An arginine near the beginning of a helix marked the binding site on the target, a bacterial N-acetyltransferase. The binder was a helical minibinder of 83 residues.

Target sequence: MFSKISKLTAQDDLDAFDSGQPDLDDWLKRFALVNQKAGMSTVFVTSSEKRVVGYYALATGGAERAEAPDRILRGTPAHPVPVILLTRLAVHSAVQGKGLGRALLGNALVRVANAADEIGVRALLVHAKDERAKAFYMRQAEFEPSPTDPLHLYLLMKDLRKNLPAQ

Starting design: SSLSSSEKEELKRNFRKQISELKEDLNKKNDKIQDKFVAVMDSGGSDEDNKEKLDKIFKEEFDLIKDFLKKQSDIVEDYKRQL

Structure prediction before any mutation:
Amino acid sequence: MFSKISKLTAQDDLDAFDSGQPDLDDWLKRFALVNQKAGMSTVFVTSSEKRVVGYYALATGGAERAEAPDRILRGTPAHPVPVILLTRLAVHSAVQGKGLGRALLGNALVRVANAADEIGVRALLVHAKDERAKAFYMRQAEFEPSPTDPLHLYLLMKDLRKNLPAQ
Amino acid sequence: SSLSSSEKEELKRNFRKQISELKEDLNKKNDKIQDKFVAVMDSGGSDEDNKEKLDKIFKEEFDLIKDFLKKQSDIVEDYKRQL
Repeated sequence: MFSKISKLTAQDDLDAFDSGQPDLDDWLKRFALVNQKAGMSTVFVTSSEKRVVGYYALATGGAERAEAPDRILRGTPAHPVPVILLTRLAVHSAVQGKGLGRALLGNALVRVANAADEIGVRALLVHAKDERAKAFYMRQAEFEPSPTDPLHLYLLMKDLRKNLPAQ
Repeated sequence: SSLSSSEKEELKRNFRKQISELKEDLNKKNDKIQDKFVAVMDSGGSDEDNKEKLDKIFKEEFDLIKDFLKKQSDIVEDYKRQL
């Protein structure tokens, strides 16, 4: 039985999480709850059989102007651009390839839309780990790669008003 | 004509209430979308069928976001017009 995607608590069972990416696994198990309690990030999880099988993490940050696409910079002052970061997204290897990653992203986008007006956010920023992850994000929405790092993907908040991109 | 301090405070309270109610509506609708997510993942369907259903849920979330942002923009513009 799968759970709804919800905020991480101390009751969530993280012990068996294995995404195939040890850094993402270790961070979830050792640091996610501590960082959330410290206000450094907010972590959202889904579980199967009462064990976490997928998660994403959101934080706020500033994007360096030299690293942001021109469309993100247009009409903004000469300061770092306020963003929400999707810092991590991972799915347990046992349930990969089933669309759970897209479900996690969709849930994250709703939360980003909900938060953006309260804290002055220009864009969502995602750090894709490789070209496969980049292709995944690029299929889902109108992400624009950074001119200085093509794996850093920006989604302008106003573009969330548009229809979903054609498949 | 300019508004009194009392009138401006009431407009501000009404604006905050409208935004709060809109966010509550967003959260309720997203919760129902999460019911659909759980139903798909628990269905025992094929990976292909489930991926197609999750794609439709993603589209529904995008439509929810679009509607929310449109209504939020309308509330903000109405508040500005009344100041």

All structures and binding effects were computed, not measured, and may be mistaken. Each variant was compared with the working design, the best so far. Mutated residues belonged to the binder and their contact partners to the target.

## Variant 1

Asparagine replaced first-helix Asp42, which had contacted Met1 and Phe2, and arginine replaced second-helix Lys66, which had touched Arg161 and hydrogen-bonded to Asn163. Our model suggested that the pair greatly hindered recognition. No reliable pose emerged to explain why.

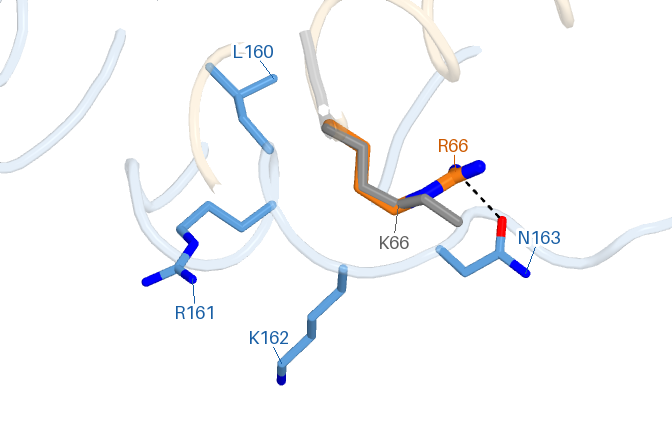
Arginine in place of Lys66 near target Arg161 and Asn163, with the old side chain gray, the new orange and target residues blue. Each close-up shows one of several predicted models, with close polar atoms joined by dashes; the text follows the consensus of the predictions, so the two can differ.

## Variant 2

Alanine was put in place of second-helix Phe68, which had rested against Ala113 and Asn114. This was predicted to leave a much poorer binder. Its placement was uncertain, but the lone mutation suggested that the ring supplied surface coverage that a methyl group could not.

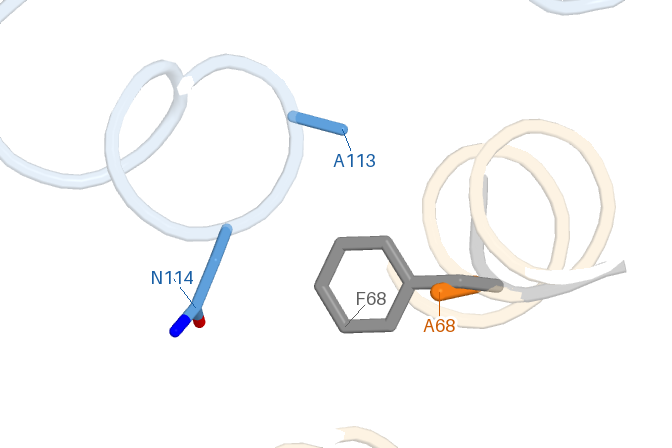
Alanine in place of Phe68, overlaid on the earlier pose near target Ala113 and Asn114.

## Variant 3

In the first helix, methionine replaced Leu26, which had packed against Val110 and Asn114, and histidine replaced Asp31, the salt-bridge partner of Lys4. The predicted binding outlook was strongly negative. No dependable pose was found; altered packing or the lost charge could have been responsible.

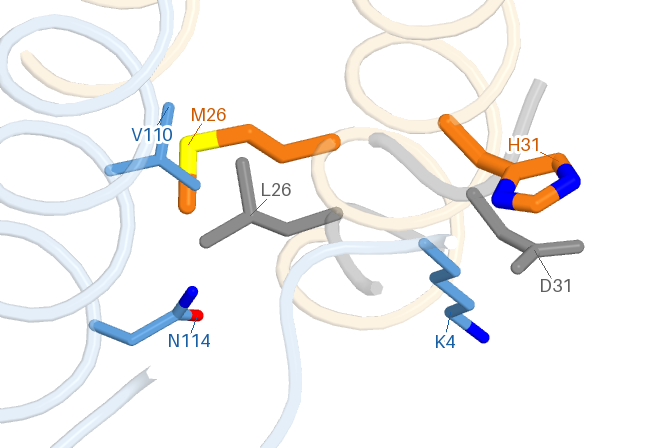
Methionine in place of Leu26 and histidine in place of Asp31, with target Lys4, Val110 and Asn114.

## Variant 4

Proline replaced Asp47 and glutamate replaced Asp55, second-helix residues that had formed salt bridges with Lys98 and Arg102, respectively. The modelled grip on the target was far weaker. Glu55 kept its bridge, but Pro47 made no stable contact, so the missing carboxylate may have mattered.

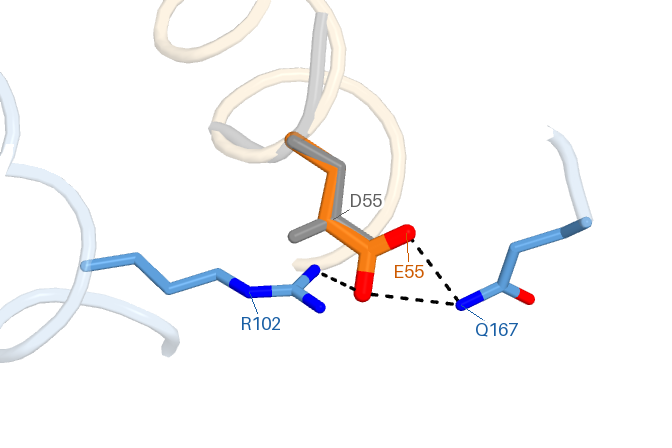
Glutamate in place of Asp55, with target Arg102 and Gln167.

## Variant 5

Glutamate replaced both Lys66 and second-helix Phe58. The lysine had contacted Arg161 and Asn163, and the ring Arg102, Gly106, Gln140 and Leu164. Our model suggested severely impaired recognition. The pose was unresolved, although burying a charge where the ring had been would probably be costly.

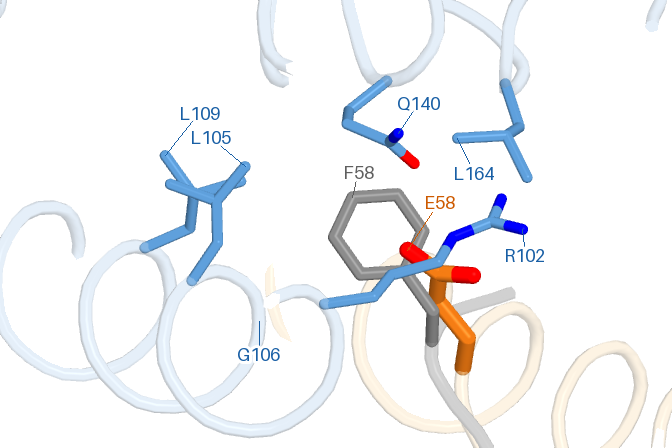
Glutamate in place of Phe58, overlaid on the earlier pose near target Arg102, Gly106 and Leu109.

## Variant 6

Glutamine replaced second-helix Leu54, which had touched Gly99, and glutamate replaced Phe68, the neighbor of Ala113 and Asn114. A much poorer binder was predicted. No convincing pose formed, plausibly because both mutations exchanged hydrophobic surface for polar groups.

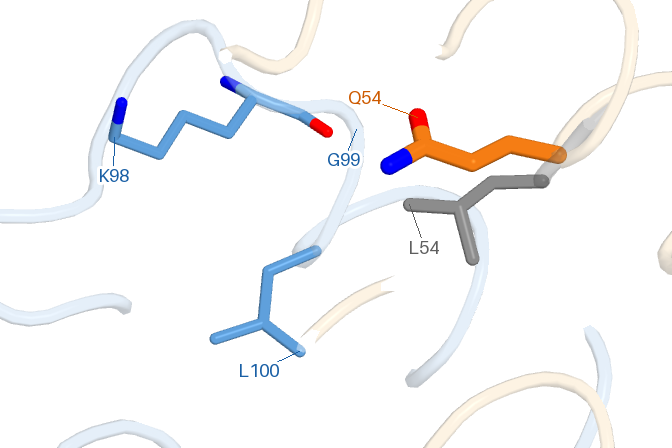
Glutamine in place of Leu54, overlaid on the earlier pose near target Lys98, Gly99 and Leu100.

## Variant 7

Asparagine replaced Leu26, which had covered Val110 and Asn114, and serine replaced Asp47, the partner of Lys98. The computed outlook was very unfavorable. Asn26 hydrogen-bonded to Asn114 and Ser47 made a backbone hydrogen bond with Gly97, but these apparently did not offset the lost packing and salt bridge. Binder Lys23 and Asn27 also lost their hold on target Asn114.

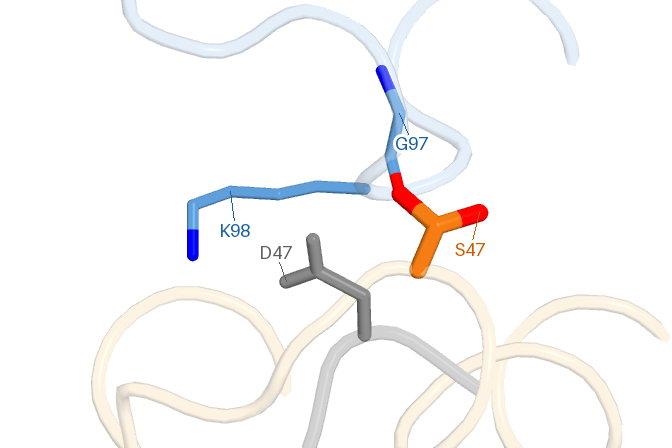
Serine in place of Asp47, with target Gly97 and Lys98.

## Variant 8

Arginine replaced first-helix Lys23, which had hydrogen-bonded to the Asn114 backbone and paired with Asp117 and Glu118. Methionine replaced Asp42, which had bonded to the Phe2 backbone. The binder was predicted to grip far less well. Without a trustworthy pose, the cause remained unclear.

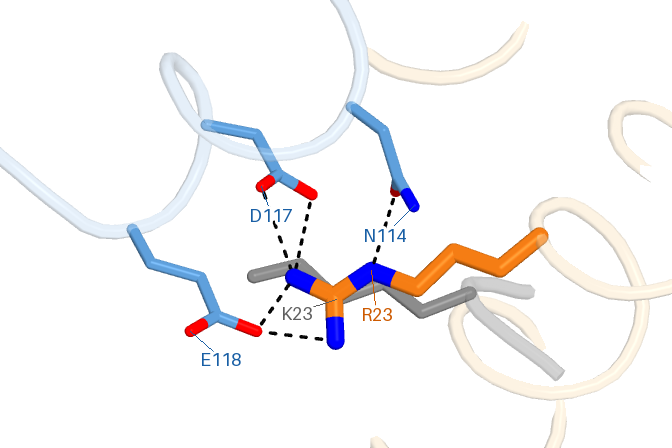
Arginine in place of Lys23, with target Asn114, Asp117 and Glu118.

## Variant 9

Isoleucine replaced first-helix Met41, which had touched only Phe2, and arginine replaced Lys66, beside Arg161 and Asn163. Our model suggested enhanced recognition, and this became the working design.

Ile41 packed against Phe2, Lys98, Gly99 and Leu100, while Arg66 lay along Arg161, Lys162 and Asn163. Binder Gln34 shifted its hydrogen bond from the backbone of target Ile5 to that of Ala103. The branched isoleucine may have filled its niche better, but neither mutation was tested alone.

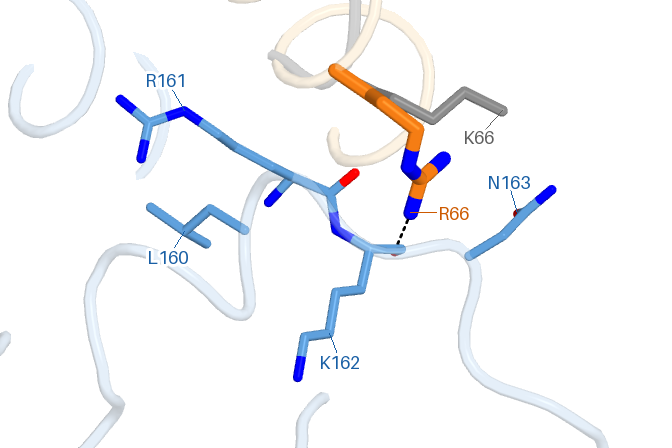
Arginine in place of Lys66, with target Leu160, Arg161, Lys162 and Asn163.

## Variant 10

In the second helix, valine replaced Phe58, now against Arg102, Leu105, Gly106, Leu109 and Gln140, and leucine replaced Ile65, which had contacted Leu109, Val110, Ala113 and Leu160. The pair was predicted to leave a far poorer binder. No credible pose emerged, but this patch perhaps required size and shape as well as hydrophobicity.

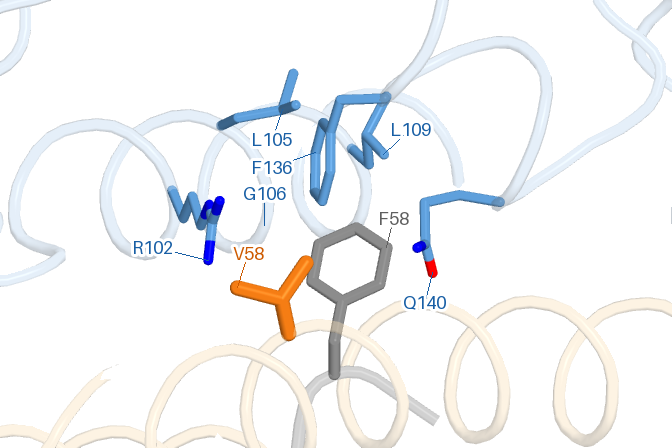
Valine in place of Phe58, with target residues including Leu105, Gly106 and Leu109.

## Variant 11

Proline replaced Asp47, which now made a backbone hydrogen bond with Gly97 and a salt bridge with Arg102. Serine replaced second-helix Gln72, which had packed on and hydrogen-bonded to Asp117. The predicted outlook was negative. Ser72 retained the hydrogen bond, whereas Pro47 only grazed Gly97. Proline lacks both a charge and an amide hydrogen, which may explain the decline.

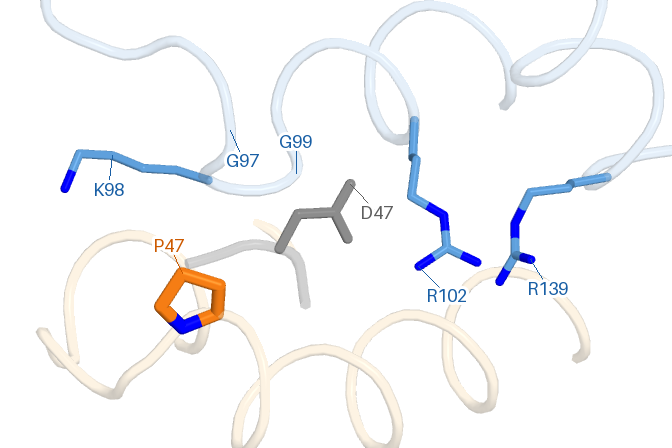
Proline in place of Asp47, with target Gly97, Lys98 and Arg102.

## Variant 12

Proline again replaced Asp47, the partner of Gly97 and Arg102, and glycine replaced second-helix Phe62, which had covered Leu109 and Leu160. The modelled grip was much weaker. Pro47 touched Gly97 without polar bonds, and Gly62 scarcely reached Leu160. Glycine probably left a cavity and loosened the helix, consistent with a larger loss than in variant 11.

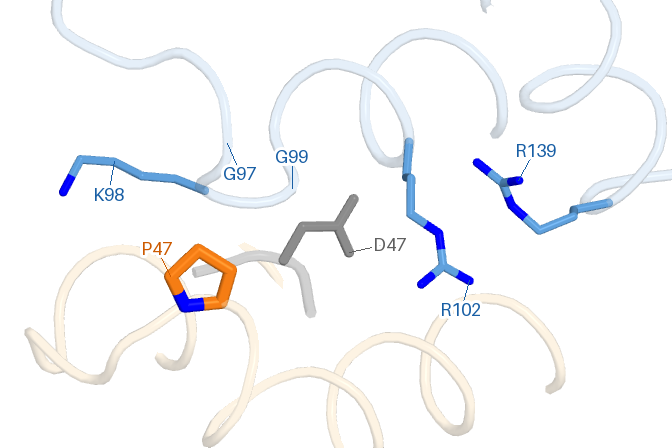
Proline in place of Asp47, with target Gly97, Arg102 and Arg139.

## Variant 13

Isoleucine replaced both Leu26, on Val110 and Asn114, and Leu54, now on Arg102. Our model suggested greatly hindered recognition. Ile54 kept its contact, but Ile26 reached only Val110, and binder Asp47 lost its bridge to target Arg102. Branching nearer the backbone may have disturbed the fit, although these shifts seemed small for so large an effect.

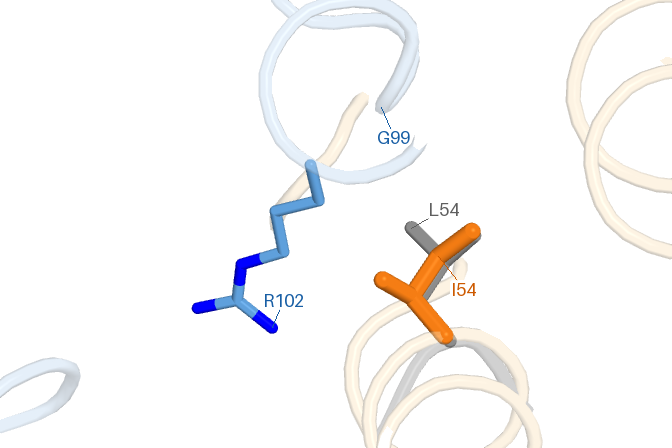
Isoleucine in place of Leu54 near target Gly99 and Arg102, with the old binder overlaid on the new pose.

## Variant 14

Isoleucine was put in place of second-helix Asp63, which had made no persistent target contact. This was predicted to give a better binder, and it became the working design, retaining Ile41 and Arg66. Both Ile63 and binder Lys59 now packed against target Leu164. The mutation probably extended the hydrophobic interface over a leucine that aspartate was ill suited to cover.

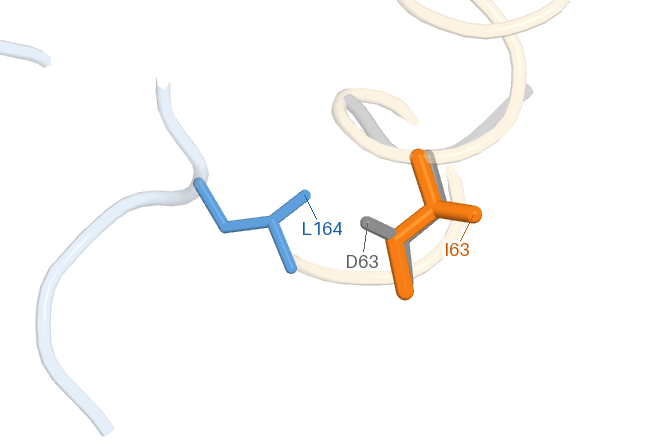
Isoleucine in place of Asp63, with target Leu164.

## Variant 15

Glutamate replaced Asp55, now bridging Arg102 and Arg139, and arginine replaced second-helix Lys70, which had no lasting contact. The computed outlook was strongly negative. Glu55 only brushed Arg102, and Arg70 hardly met Arg161. The longer acid may have misplaced its charge, while Arg70 brought like charges together.

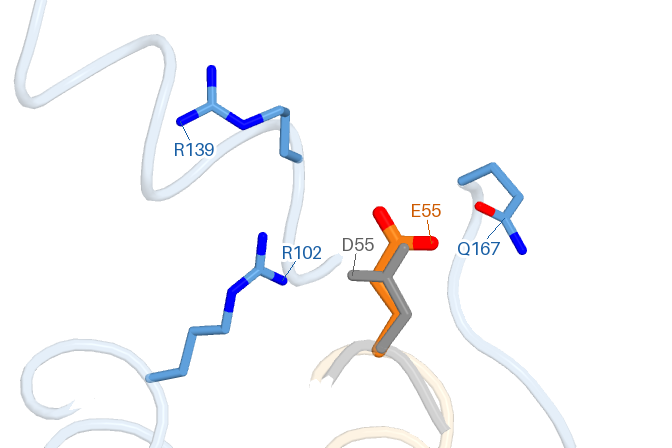
Glutamate in place of Asp55, with target Arg102, Arg139 and Gln167.

## Variant 16

Asparagine replaced Asp42, now hydrogen-bonded to the Met1 backbone, and glutamine replaced second-helix Glu61, which had rested on Gly106. The predicted grip was far worse. Gln61 added contact with Val110, but Asn42 lost the hydrogen bond, and binder Gln34 lost its bond to target Ala103. Neutralizing these acids may have reduced attraction to a basic site.

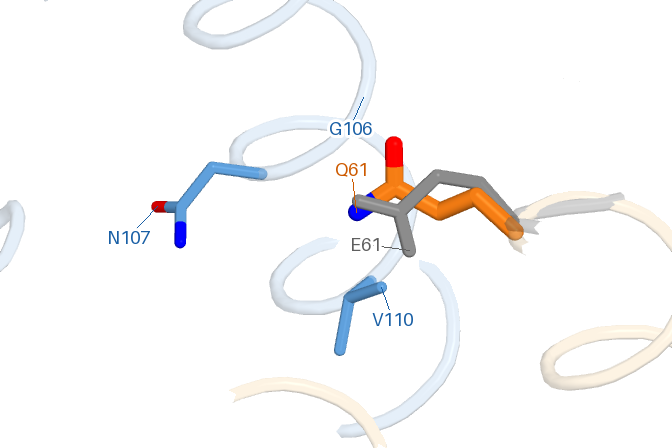
Glutamine in place of Glu61, with target Gly106, Asn107 and Val110.

## Variant 17

Asparagine replaced Asp42, bonded to Met1, and glutamate replaced Asp55, paired with Arg102 and Arg139. Our model suggested sharply reduced recognition. Asn42 touched Met1 without a hydrogen bond, and Glu55 bridged only Arg102. Either loss could have contributed, and every variant carrying either mutation had fared poorly.

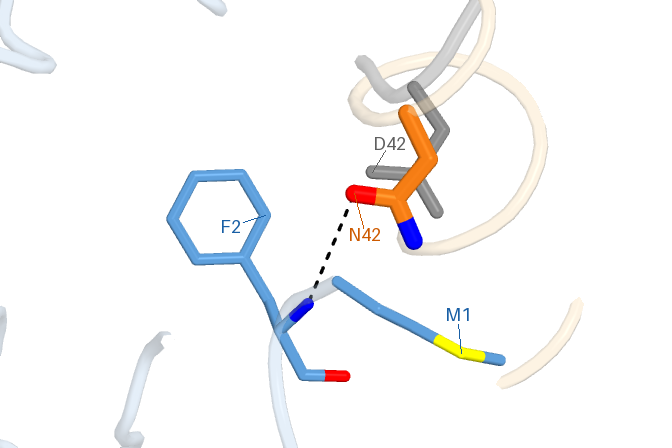
Asparagine in place of Asp42, with target Met1 and Phe2.

## The resulting design

Variant 14 was the best overall, with isoleucine in place of Met41 and Asp63 and arginine in place of Lys66. It was predicted to bind far better than the starting design, with a confidently modelled interface.

Final sequence: SSLSSSEKEELKRNFRKQISELKEDLNKKNDKIQDKFVAVIDSGGSDEDNKEKLDKIFKEEFILIRDFLKKQSDIVEDYKRQL

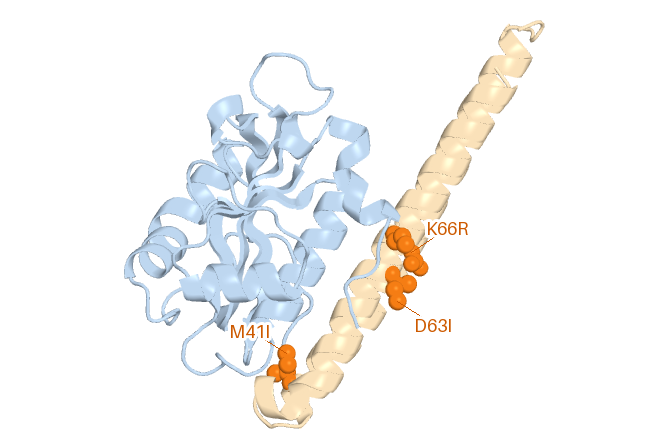
The final complex, with the target pale blue, the binder pale orange and side chains that differ from the start as orange spheres.

The predictions favored a hydrophobic core, with binder Phe58, Phe62 and Ile65 covering the target surface around Gly106, Leu109 and Leu160. At its edges they favored Ile41 near target Phe2 and Leu100, Ile63 on Leu164, and Leu26 and Phe68 beside Asn114. Around these, they favored binder Asp47 and Asp55 facing target Arg102 and Arg139, Asp42 at the target's amino terminus, and Lys23 opposite Glu118.

The predictions disfavored shrinking or charging the aromatic residues, proline at position 47, and neutralizing or lengthening the interface aspartates. Only the mutations to Ala68 and Ile63 were tested alone, so the other preferences remained inferences from paired changes.